# Mutating an antibody Fv against a Streptomyces YozE SAM-like domain-containing protein

Target, the YozE SAM-like domain-containing protein: MNDTADFTRWLKSHTDELNRLGSFARAVANDPHWPAAATVETYREYLEGRGAAPEVIDTLRQAWNEFQHQPHSH

Starting Fv, with VH and VL each numbered sequentially: VH: QVQLVQSGAEVKKPGASVKVSCKASGYISPGLFIHWVRQAPGQGLEWMGRILVFFNKIKYAPRLQDRVTMTRDTSTSTVYMELSSLRSEDTAVYYCARTDVTLFTNKDYWGQGTTVTVSS VL: DVVMTQSPLSLPVTLGQPASISCKSSQSLLNKQGEQMLNWFQQRPGQSPRRLIYEASIRDSGVPDRFSGSGSGTDFTLKISRVEAEDVGVYYCMQILKTPHTFGQGTRLEIK

Modelled complex:
Amino acid sequence: MNDTADFTRWLKSHTDELNRLGSFARAVANDPHWPAAATVETYREYLEGRGAAPEVIDTLRQAWNEFQHQPHSH
Amino acid sequence: QVQLVQSGAEVKKPGASVKVSCKASGYISPGLFIHWVRQAPGQGLEWMGRILVFFNKIKYAPRLQDRVTMTRDTSTSTVYMELSSLRSEDTAVYYCARTDVTLFTNKDYWGQGTTVTVSS
Amino acid sequence: DVVMTQSPLSLPVTLGQPASISCKSSQSLLNKQGEQMLNWFQQRPGQSPRRLIYEASIRDSGVPDRFSGSGSGTDFTLKISRVEAEDVGVYYCMQILKTPHTFGQGTRLEIK
Repeated sequence: MNDTADFTRWLKSHTDELNRLGSFARAVANDPHWPAAATVETYREYLEGRGAAPEVIDTLRQAWNEFQHQPHSH
Repeated sequence: QVQLVQSGAEVKKPGASVKVSCKASGYISPGLFIHWVRQAPGQGLEWMGRILVFFNKIKYAPRLQDRVTMTRDTSTSTVYMELSSLRSEDTAVYYCARTDVTLFTNKDYWGQGTTVTVSS
Repeated sequence: DVVMTQSPLSLPVTLGQPASISCKSSQSLLNKQGEQMLNWFQQRPGQSPRRLIYEASIRDSGVPDRFSGSGSGTDFTLKISRVEAEDVGVYYCMQILKTPHTFGQGTRLEIK
């Protein structure tokens, strides 16, 4: 459904937000090892492999859900 | 272990500028916002602006945007706030603060405050 | 700008009694993620402010559980269930939904 919109690109559009989504977006934008365009499972495995706290994983899930529910223009 | 340490008190004349530093000691996580907040004697808190340090993105309070400049030096973990064309009403304690929710810590940190006195 | 209005501005209270501080915003502070972008701060005499509550209702680590926050949209409340001598100071609400971020005027809590 959102194959034409990269989750990482969508996420980086939130880097100026003062909430958990914004904090996550900034961490991703500043991570040179963040996986290239991938499934949410790959992102979760990456974060878990780096010792991410459960709160970070919950934020990934919420961000993915928001990304999946955004309307397509066109 | 994180502290925000500000530069010392300043006495300035009207029309001068002041540059206040705010150094983070200890670990600094990516995505750090530093806010600047001032408090005139006996008054409430006034937000002046914020800098997103590693992205070098800045927002100023519109009331001050013509006179305030925020900069950063990532190599020394220091941010600066410069206020120009000082007036007596700029007499205040100036604070830097990290008060945003992050995924890595939810603890807020405030500098000790820098007293700036503007007098003839 | 989002205007934040606190009441009362002065709050004398007897030790051990509850205290309640109101904060009203000129527009909703609810963001798209369902978070209330409202913080509460305490400033003790001669000290820097410290955050007590974030997202309207979530207590910061190390803040005593006698402090609680509630409310949504435009109406928010900070409560202290049993006021202690160390609670003397000025309390501020702050909205962080929109720039410029704005504070309420402050509520001075004193022991009578």

All structures and changes in binding described here were computed predictions, not measurements.

## 1. VL Q33R/I96W

VL Q33, in CDR-L1, hydrogen-bonded to target N19 and E66 and lay against L21, while VL I96, in CDR-L3, touched target L18. In the Q33R/I96W variant, predicted recognition of the target was poorer than in the starting design. The model could not place this candidate reliably, so its contacts offered no explanation, and both mutations were dropped.

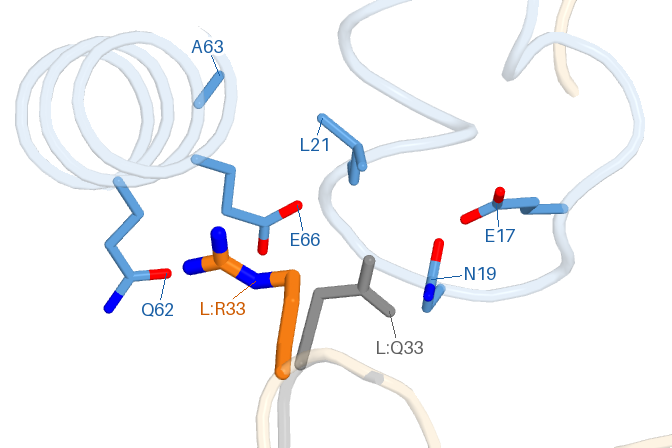
VL Q33R laid onto the earlier pose, with the old side chain in gray, the new one in orange, and target residues including N19, L21 and E66 in blue. Each close-up shows one of several predicted models, with close polar atoms joined by dashes; the discussion ignores those that don't recur across predictions.

## 2. VH F33Y/L52F/T102Y

VH F33, in CDR-H1, rested against target D16, L18 and R26. VH L52, in CDR-H2, also met R26, and VH T102, in CDR-H3, grazed target S23. Summary for F33Y/L52F/T102Y: a predicted setback. No dependable pose emerged. All three side chains had grown, so crowding was a possible cause, and the starting design was retained.

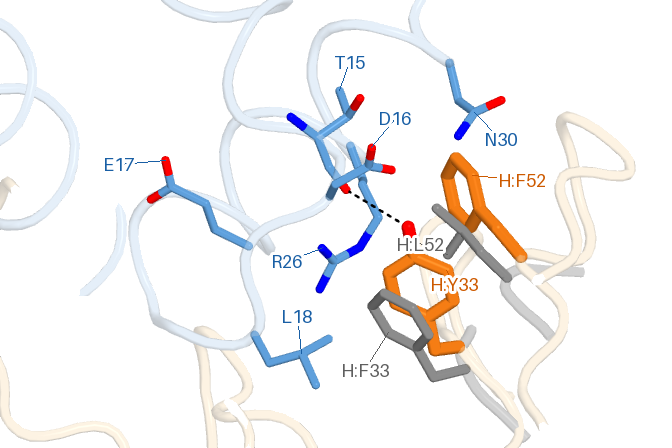
VH F33Y and L52F near target D16, L18 and R26.

## 3. VH L103K/VL Y54F

VH L103, in CDR-H3, made a backbone hydrogen bond with target S23 and nestled against F24, V56 and T59. The framework residue VL Y54 only brushed target R20. The L103K/Y54F variant was predicted to bind the target worse than the starting design and was set aside. Its placement was uncertain. A charged lysine may have suited that largely nonpolar patch poorly, but neither mutation was tested alone.

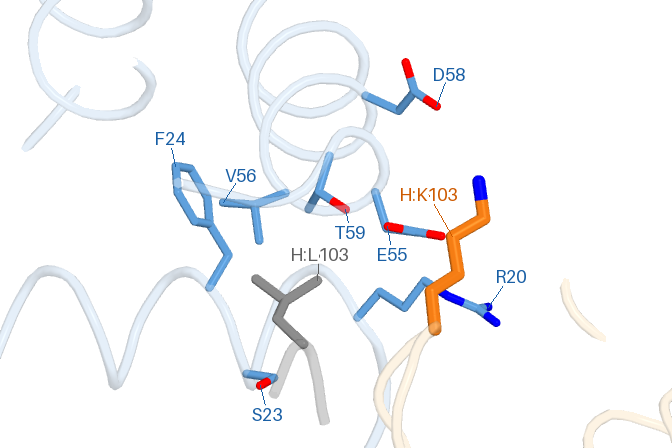
VH L103K laid onto the earlier pose, beside target S23, F24, V56 and T59.

## 4. VH R50Y/VL Y54D/VL I58L

VH R50, in CDR-H2, formed a salt bridge with target D16 and touched L18. VL Y54 and the CDR-L2 residue I58 both skimmed target R20. Bottom line on R50Y/Y54D/I58L: improved predicted binding, making this the best design so far.

The new side chains explained little: VH Y50 grazed D16, VL L58 grazed R20, and VL D54 had no consistent partner. Elsewhere, VH D100 gained a salt bridge with target R26, while VH K59 lost its bridge with D16 and VH L103 lost its hydrogen bond with target S23. The benefit may have come from this rearrangement. All three mutations were carried forward.

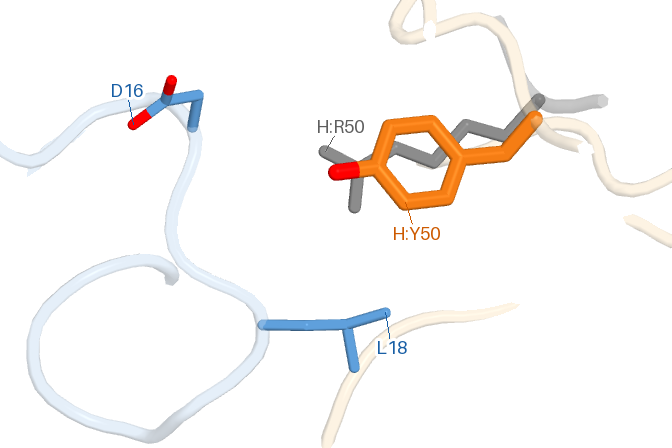
VH R50Y beside target D16 and L18.

## 5. VH V101L

VH V101, in CDR-H3, sat against target L18, N19 and R20. With V101L on the binder, predicted binding was down against the best design so far. Leucine kept the N19 and R20 contacts but lost L18, and VL E55 came to lean on R20. The longer side chain may have fitted this surface less well than the compact valine, which stayed.

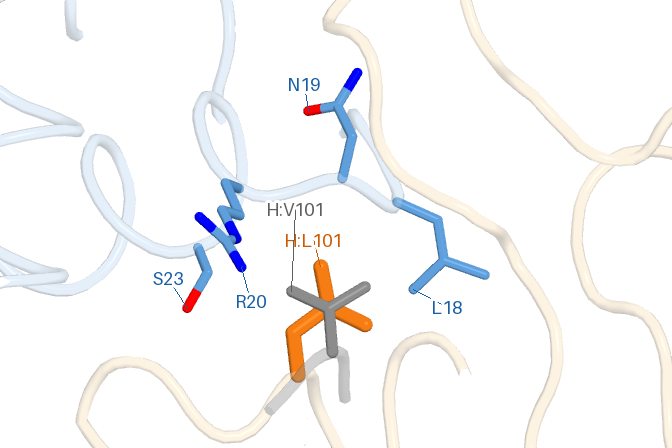
VH V101L with target L18, N19, R20 and S23.

## 6. VH L52K

At this stage VH L52 lay against two charged target residues, D16 and R26. In the L52K variant, predicted recognition was greatly improved over the best design so far, and the mutation was kept.

Lysine formed a salt bridge with target D16 and a hydrogen bond to the backbone of T15, neither of which a leucine side chain could offer. The pose also shifted: VH S29 met target N30, VH P30 gained a backbone hydrogen bond to N30, and VH G31 lost its bond to R26. Pairing a flexible, positive side chain with the aspartate probably anchored the new arrangement.

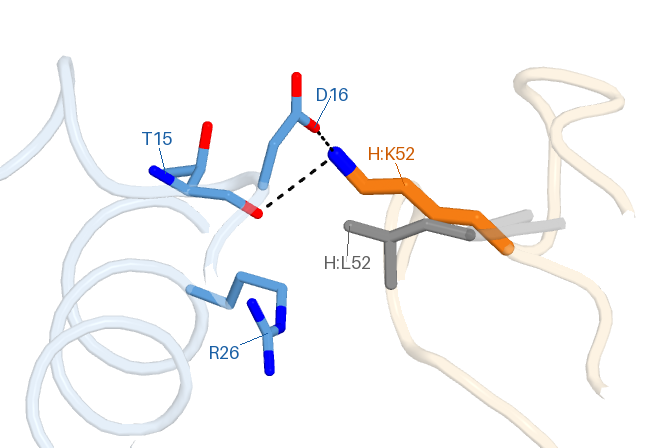
VH L52K with target T15, D16 and R26.

## 7. VH L32F/K52L

VH L32, in CDR-H1, made glancing contact with target R26 and N30, while VH K52 engaged target T15 and D16. Summary for L32F/K52L: a large predicted setback against the best design so far.

F32 found no steady partner, and L52 returned to resting on D16 and R26. The pose shifted again, losing the contacts of VH S29 and P30 with N30 and a salt bridge between VH K57 and D16. This fitted the idea of K52 as an anchor, although L32F may have contributed. Both mutations were discarded.

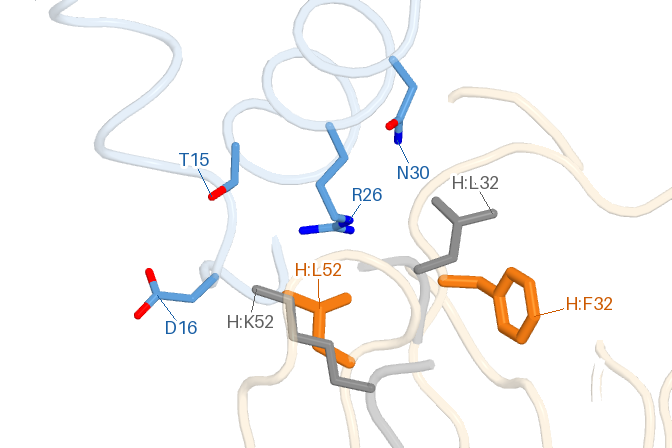
VH K52L and L32F with target T15, D16, R26 and N30.

## 8. VH Y50R

In the current pose, VH Y50 leaned on target L18. The Y50R variant, which restored the starting residue, was predicted to bind far worse than the best design so far.

Arginine still touched L18 but did not recover its original salt bridge with target D16, and VH P30 lost its hydrogen bond to target N30. A neutral aromatic ring probably suited the leucine better than another positive charge near VH K52 and K57 did. This single mutation showed that tyrosine mattered in this background, and Y50 stayed.

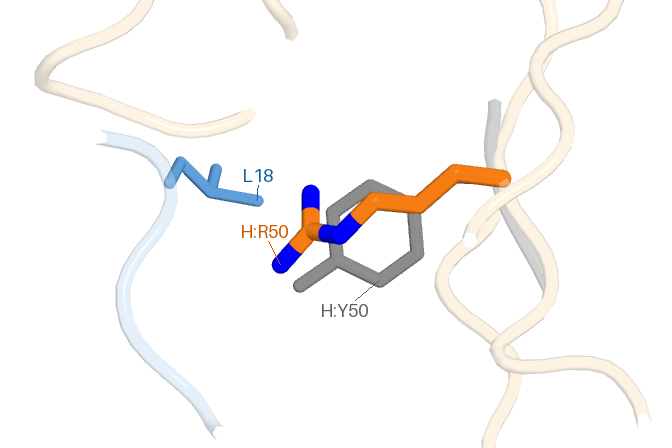
VH Y50R beside target L18.

## 9. VH P30M/VL S61Y

VH P30, in CDR-H1, made a backbone hydrogen bond to target N30, and VL S61, in CDR-L2, hydrogen-bonded to target E55. Bottom line on P30M/S61Y: much poorer predicted binding than the best design so far.

Both bonds disappeared. M30 only skimmed target R26, A29 and N30, while Y61 lay against target A53 and E55. The added bulk apparently did not compensate, and losing proline may also have loosened the loop. The two effects could not be separated, and neither mutation was kept.

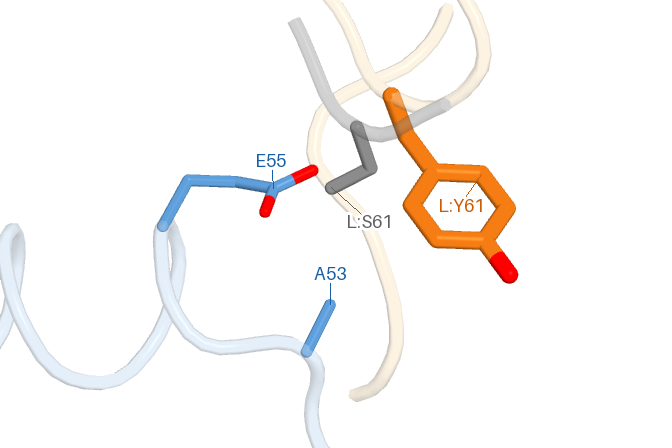
VL S61Y with target A53 and E55.

## 10. VH K57R/T99K

VH K57, in CDR-H2, formed a salt bridge with target D16, and VH T99, in CDR-H3, scarcely reached target S23. With K57R/T99K on the binder, predicted binding was about flat against the best design so far. Arginine preserved the bridge and K99 remained peripheral, suggesting that either positive side chain could serve at position 57. The candidate was not carried forward.

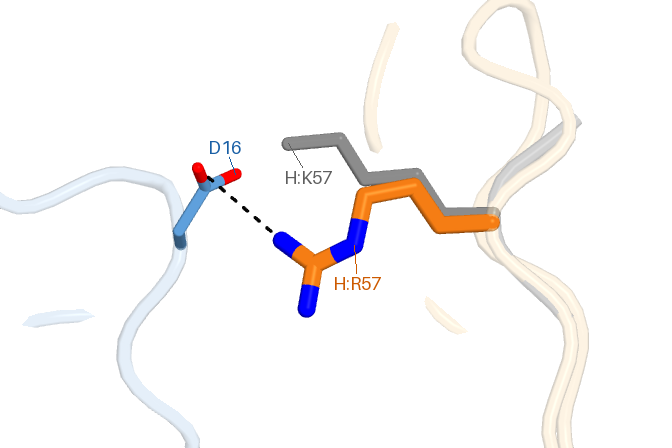
VH K57R beside target D16.

## 11. VH L103F/N106Y

VH L103 now sat among target F24, A27, V28, D31 and L47, a mostly hydrophobic patch. VH N106, further along CDR-H3, touched target E55. In the L103F/N106Y variant, predicted recognition was far poorer than in the best design so far, and the pair was dropped.

F103 reached target W34 but lost F24. Y106 spread over target R20, E55, V56 and T59 and hydrogen-bonded to T59. These broader contacts did not explain the loss, though two aromatic rings may have strained the loop's fit.

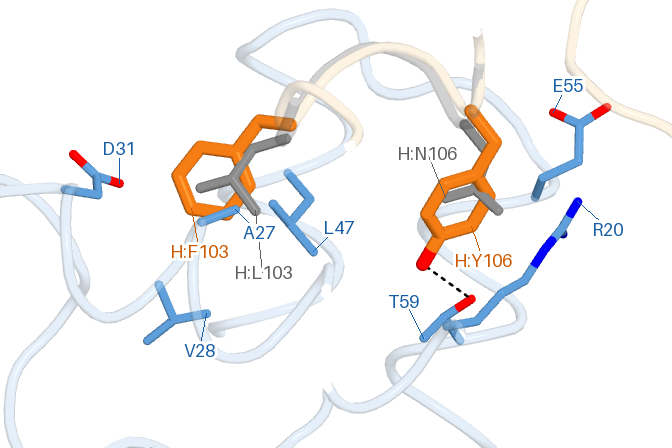
VH L103F and N106Y with target residues including R20, A27, V28, L47, E55 and T59.

## 12. VH V101K/F104Y

VH V101 now touched target S23 and made a backbone hydrogen bond to it. VH F104, also in CDR-H3, lay against target R50 and shared a backbone-to-backbone hydrogen bond with A53. Summary for V101K/F104Y: a large predicted setback against the best design so far.

The model gave no trustworthy pose, and neither mutation was retained. A long side chain at 101 was a plausible cause, since leucine had also fared poorly there in the earlier pose, but the added hydroxyl at 104 could not be ruled out.

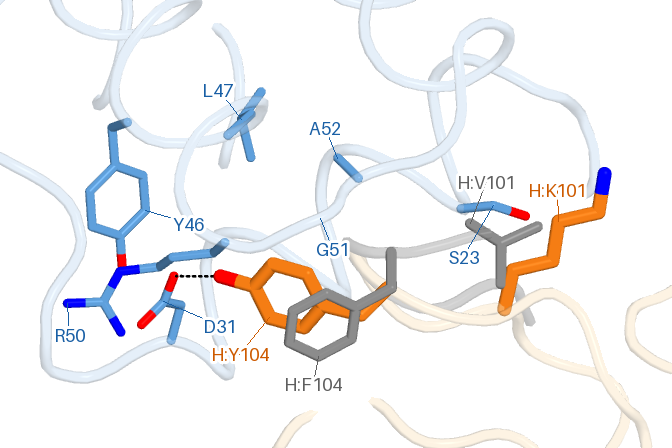
VH F104Y and V101K with target residues including S23, D31, L47 and R50.

## 13. VH V101A/VL L58T

VH V101 contacted target S23, and VL L58 now rested on target R20. The V101A/L58T variant was predicted to bind about as well as the best design so far and was not adopted.

Alanine kept the backbone hydrogen bond to S23, which evidently did not require valine. T58 added a hydrogen bond to R20 and VL E55 gained a salt bridge with it, but VL R59 and D60 lost their bonds to that arginine. The gains and losses may have cancelled.

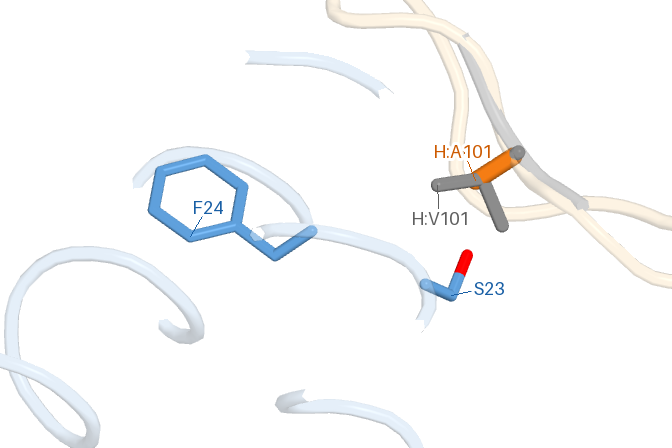
VH V101A beside target S23 and F24.

## 14. VH T105I

VH T105, in CDR-H3, lay just within reach of target A53 and V56. Bottom line on T105I: predicted binding essentially unaffected. Isoleucine touched the same residues just as lightly, although VH N106 gained a hydrogen bond to target T59. The position probably engaged too little surface for added hydrophobicity to matter, and threonine stayed.

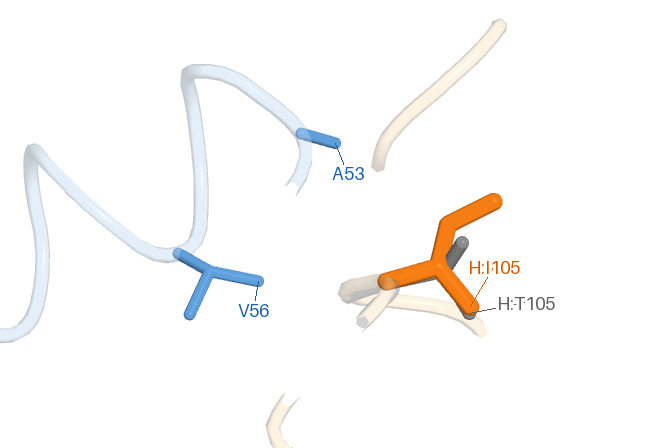
VH T105I with target A53 and V56.

## 15. VH F104L/VL L58T

VH F104 leaned on target R50 and bonded through its backbone to A53, while VL L58 touched target R20. With F104L/L58T on the binder, predicted binding was up against the best design so far, and both mutations were kept.

L104 preserved both of phenylalanine's interactions, and T58 again hydrogen-bonded to R20. VL D54 gained a backbone hydrogen bond with R20 as VL R59 and D60 lost their bonds to it. VH N106 added hydrogen bonds to target T59 and the backbone of target E55. The smaller leucine may have let CDR-H3 settle more snugly, but neither mutation was ever tested alone.

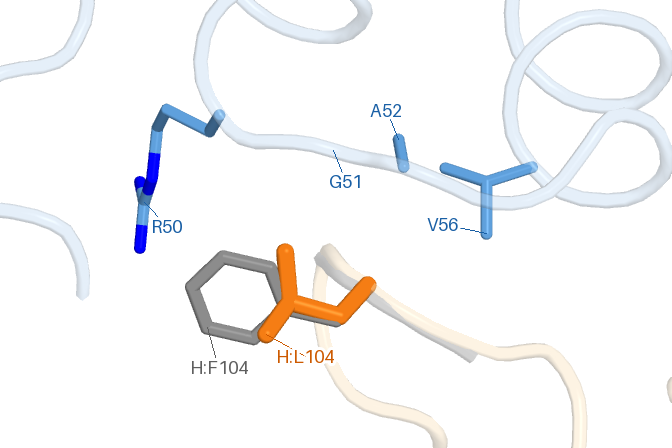
VH F104L with target R50, G51, A52 and V56.

## The final design and what the predictions favored

Candidate 15 was the best overall, carrying VH R50Y/L52K/F104L and VL Y54D/I58T. Its interface was modelled with confidence, and its predicted binding was far better than that of the starting design.

Final sequence: VH: QVQLVQSGAEVKKPGASVKVSCKASGYISPGLFIHWVRQAPGQGLEWMGYIKVFFNKIKYAPRLQDRVTMTRDTSTSTVYMELSSLRSEDTAVYYCARTDVTLLTNKDYWGQGTTVTVSS VL: DVVMTQSPLSLPVTLGQPASISCKSSQSLLNKQGEQMLNWFQQRPGQSPRRLIDEASTRDSGVPDRFSGSGSGTDFTLKISRVEAEDVGVYYCMQILKTPHTFGQGTRLEIK

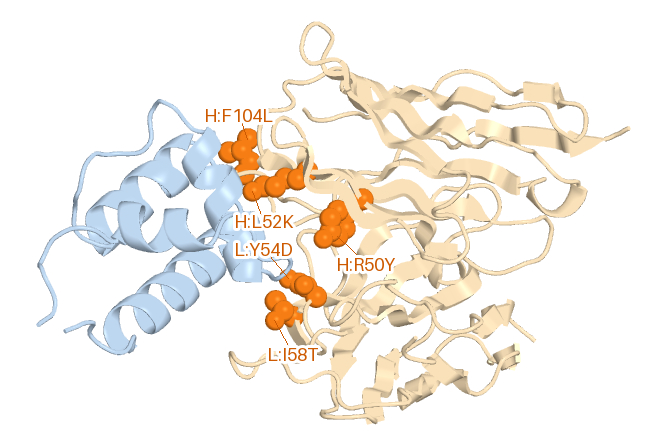
The whole final complex, with the target in pale blue, the binder in pale orange, and side chains that differ from the start as orange spheres.

The predictions favored positive charge facing target D16, from lysine at VH 52 and lysine or arginine at VH 57, together with tyrosine at VH 50 against target L18. Positions 50 and 52 had the clearest support from single mutations. Target R26 and R20 were met by acidic and polar groups: VH D100 for R26, and VL D54, E55 and T58 for R20.

In CDR-H3, modest side chains were favored: a compact residue at VH 101, leucine at 103 in the hydrophobic patch around target F24 and L47, leucine at 104 against target R50, and a hydrogen-bonding asparagine at 106. The peripheral VH positions 99 and 105 tolerated the mutations tried but offered no gain.

The predictions argued against leucine at VH 52, arginine at VH 50 and longer side chains at VH 101. With less certainty, because the mutations came in pairs, they also disfavored aromatic rings at VH 103 and 106 and bulky replacements for the hydrogen-bonded VH P30 and VL S61.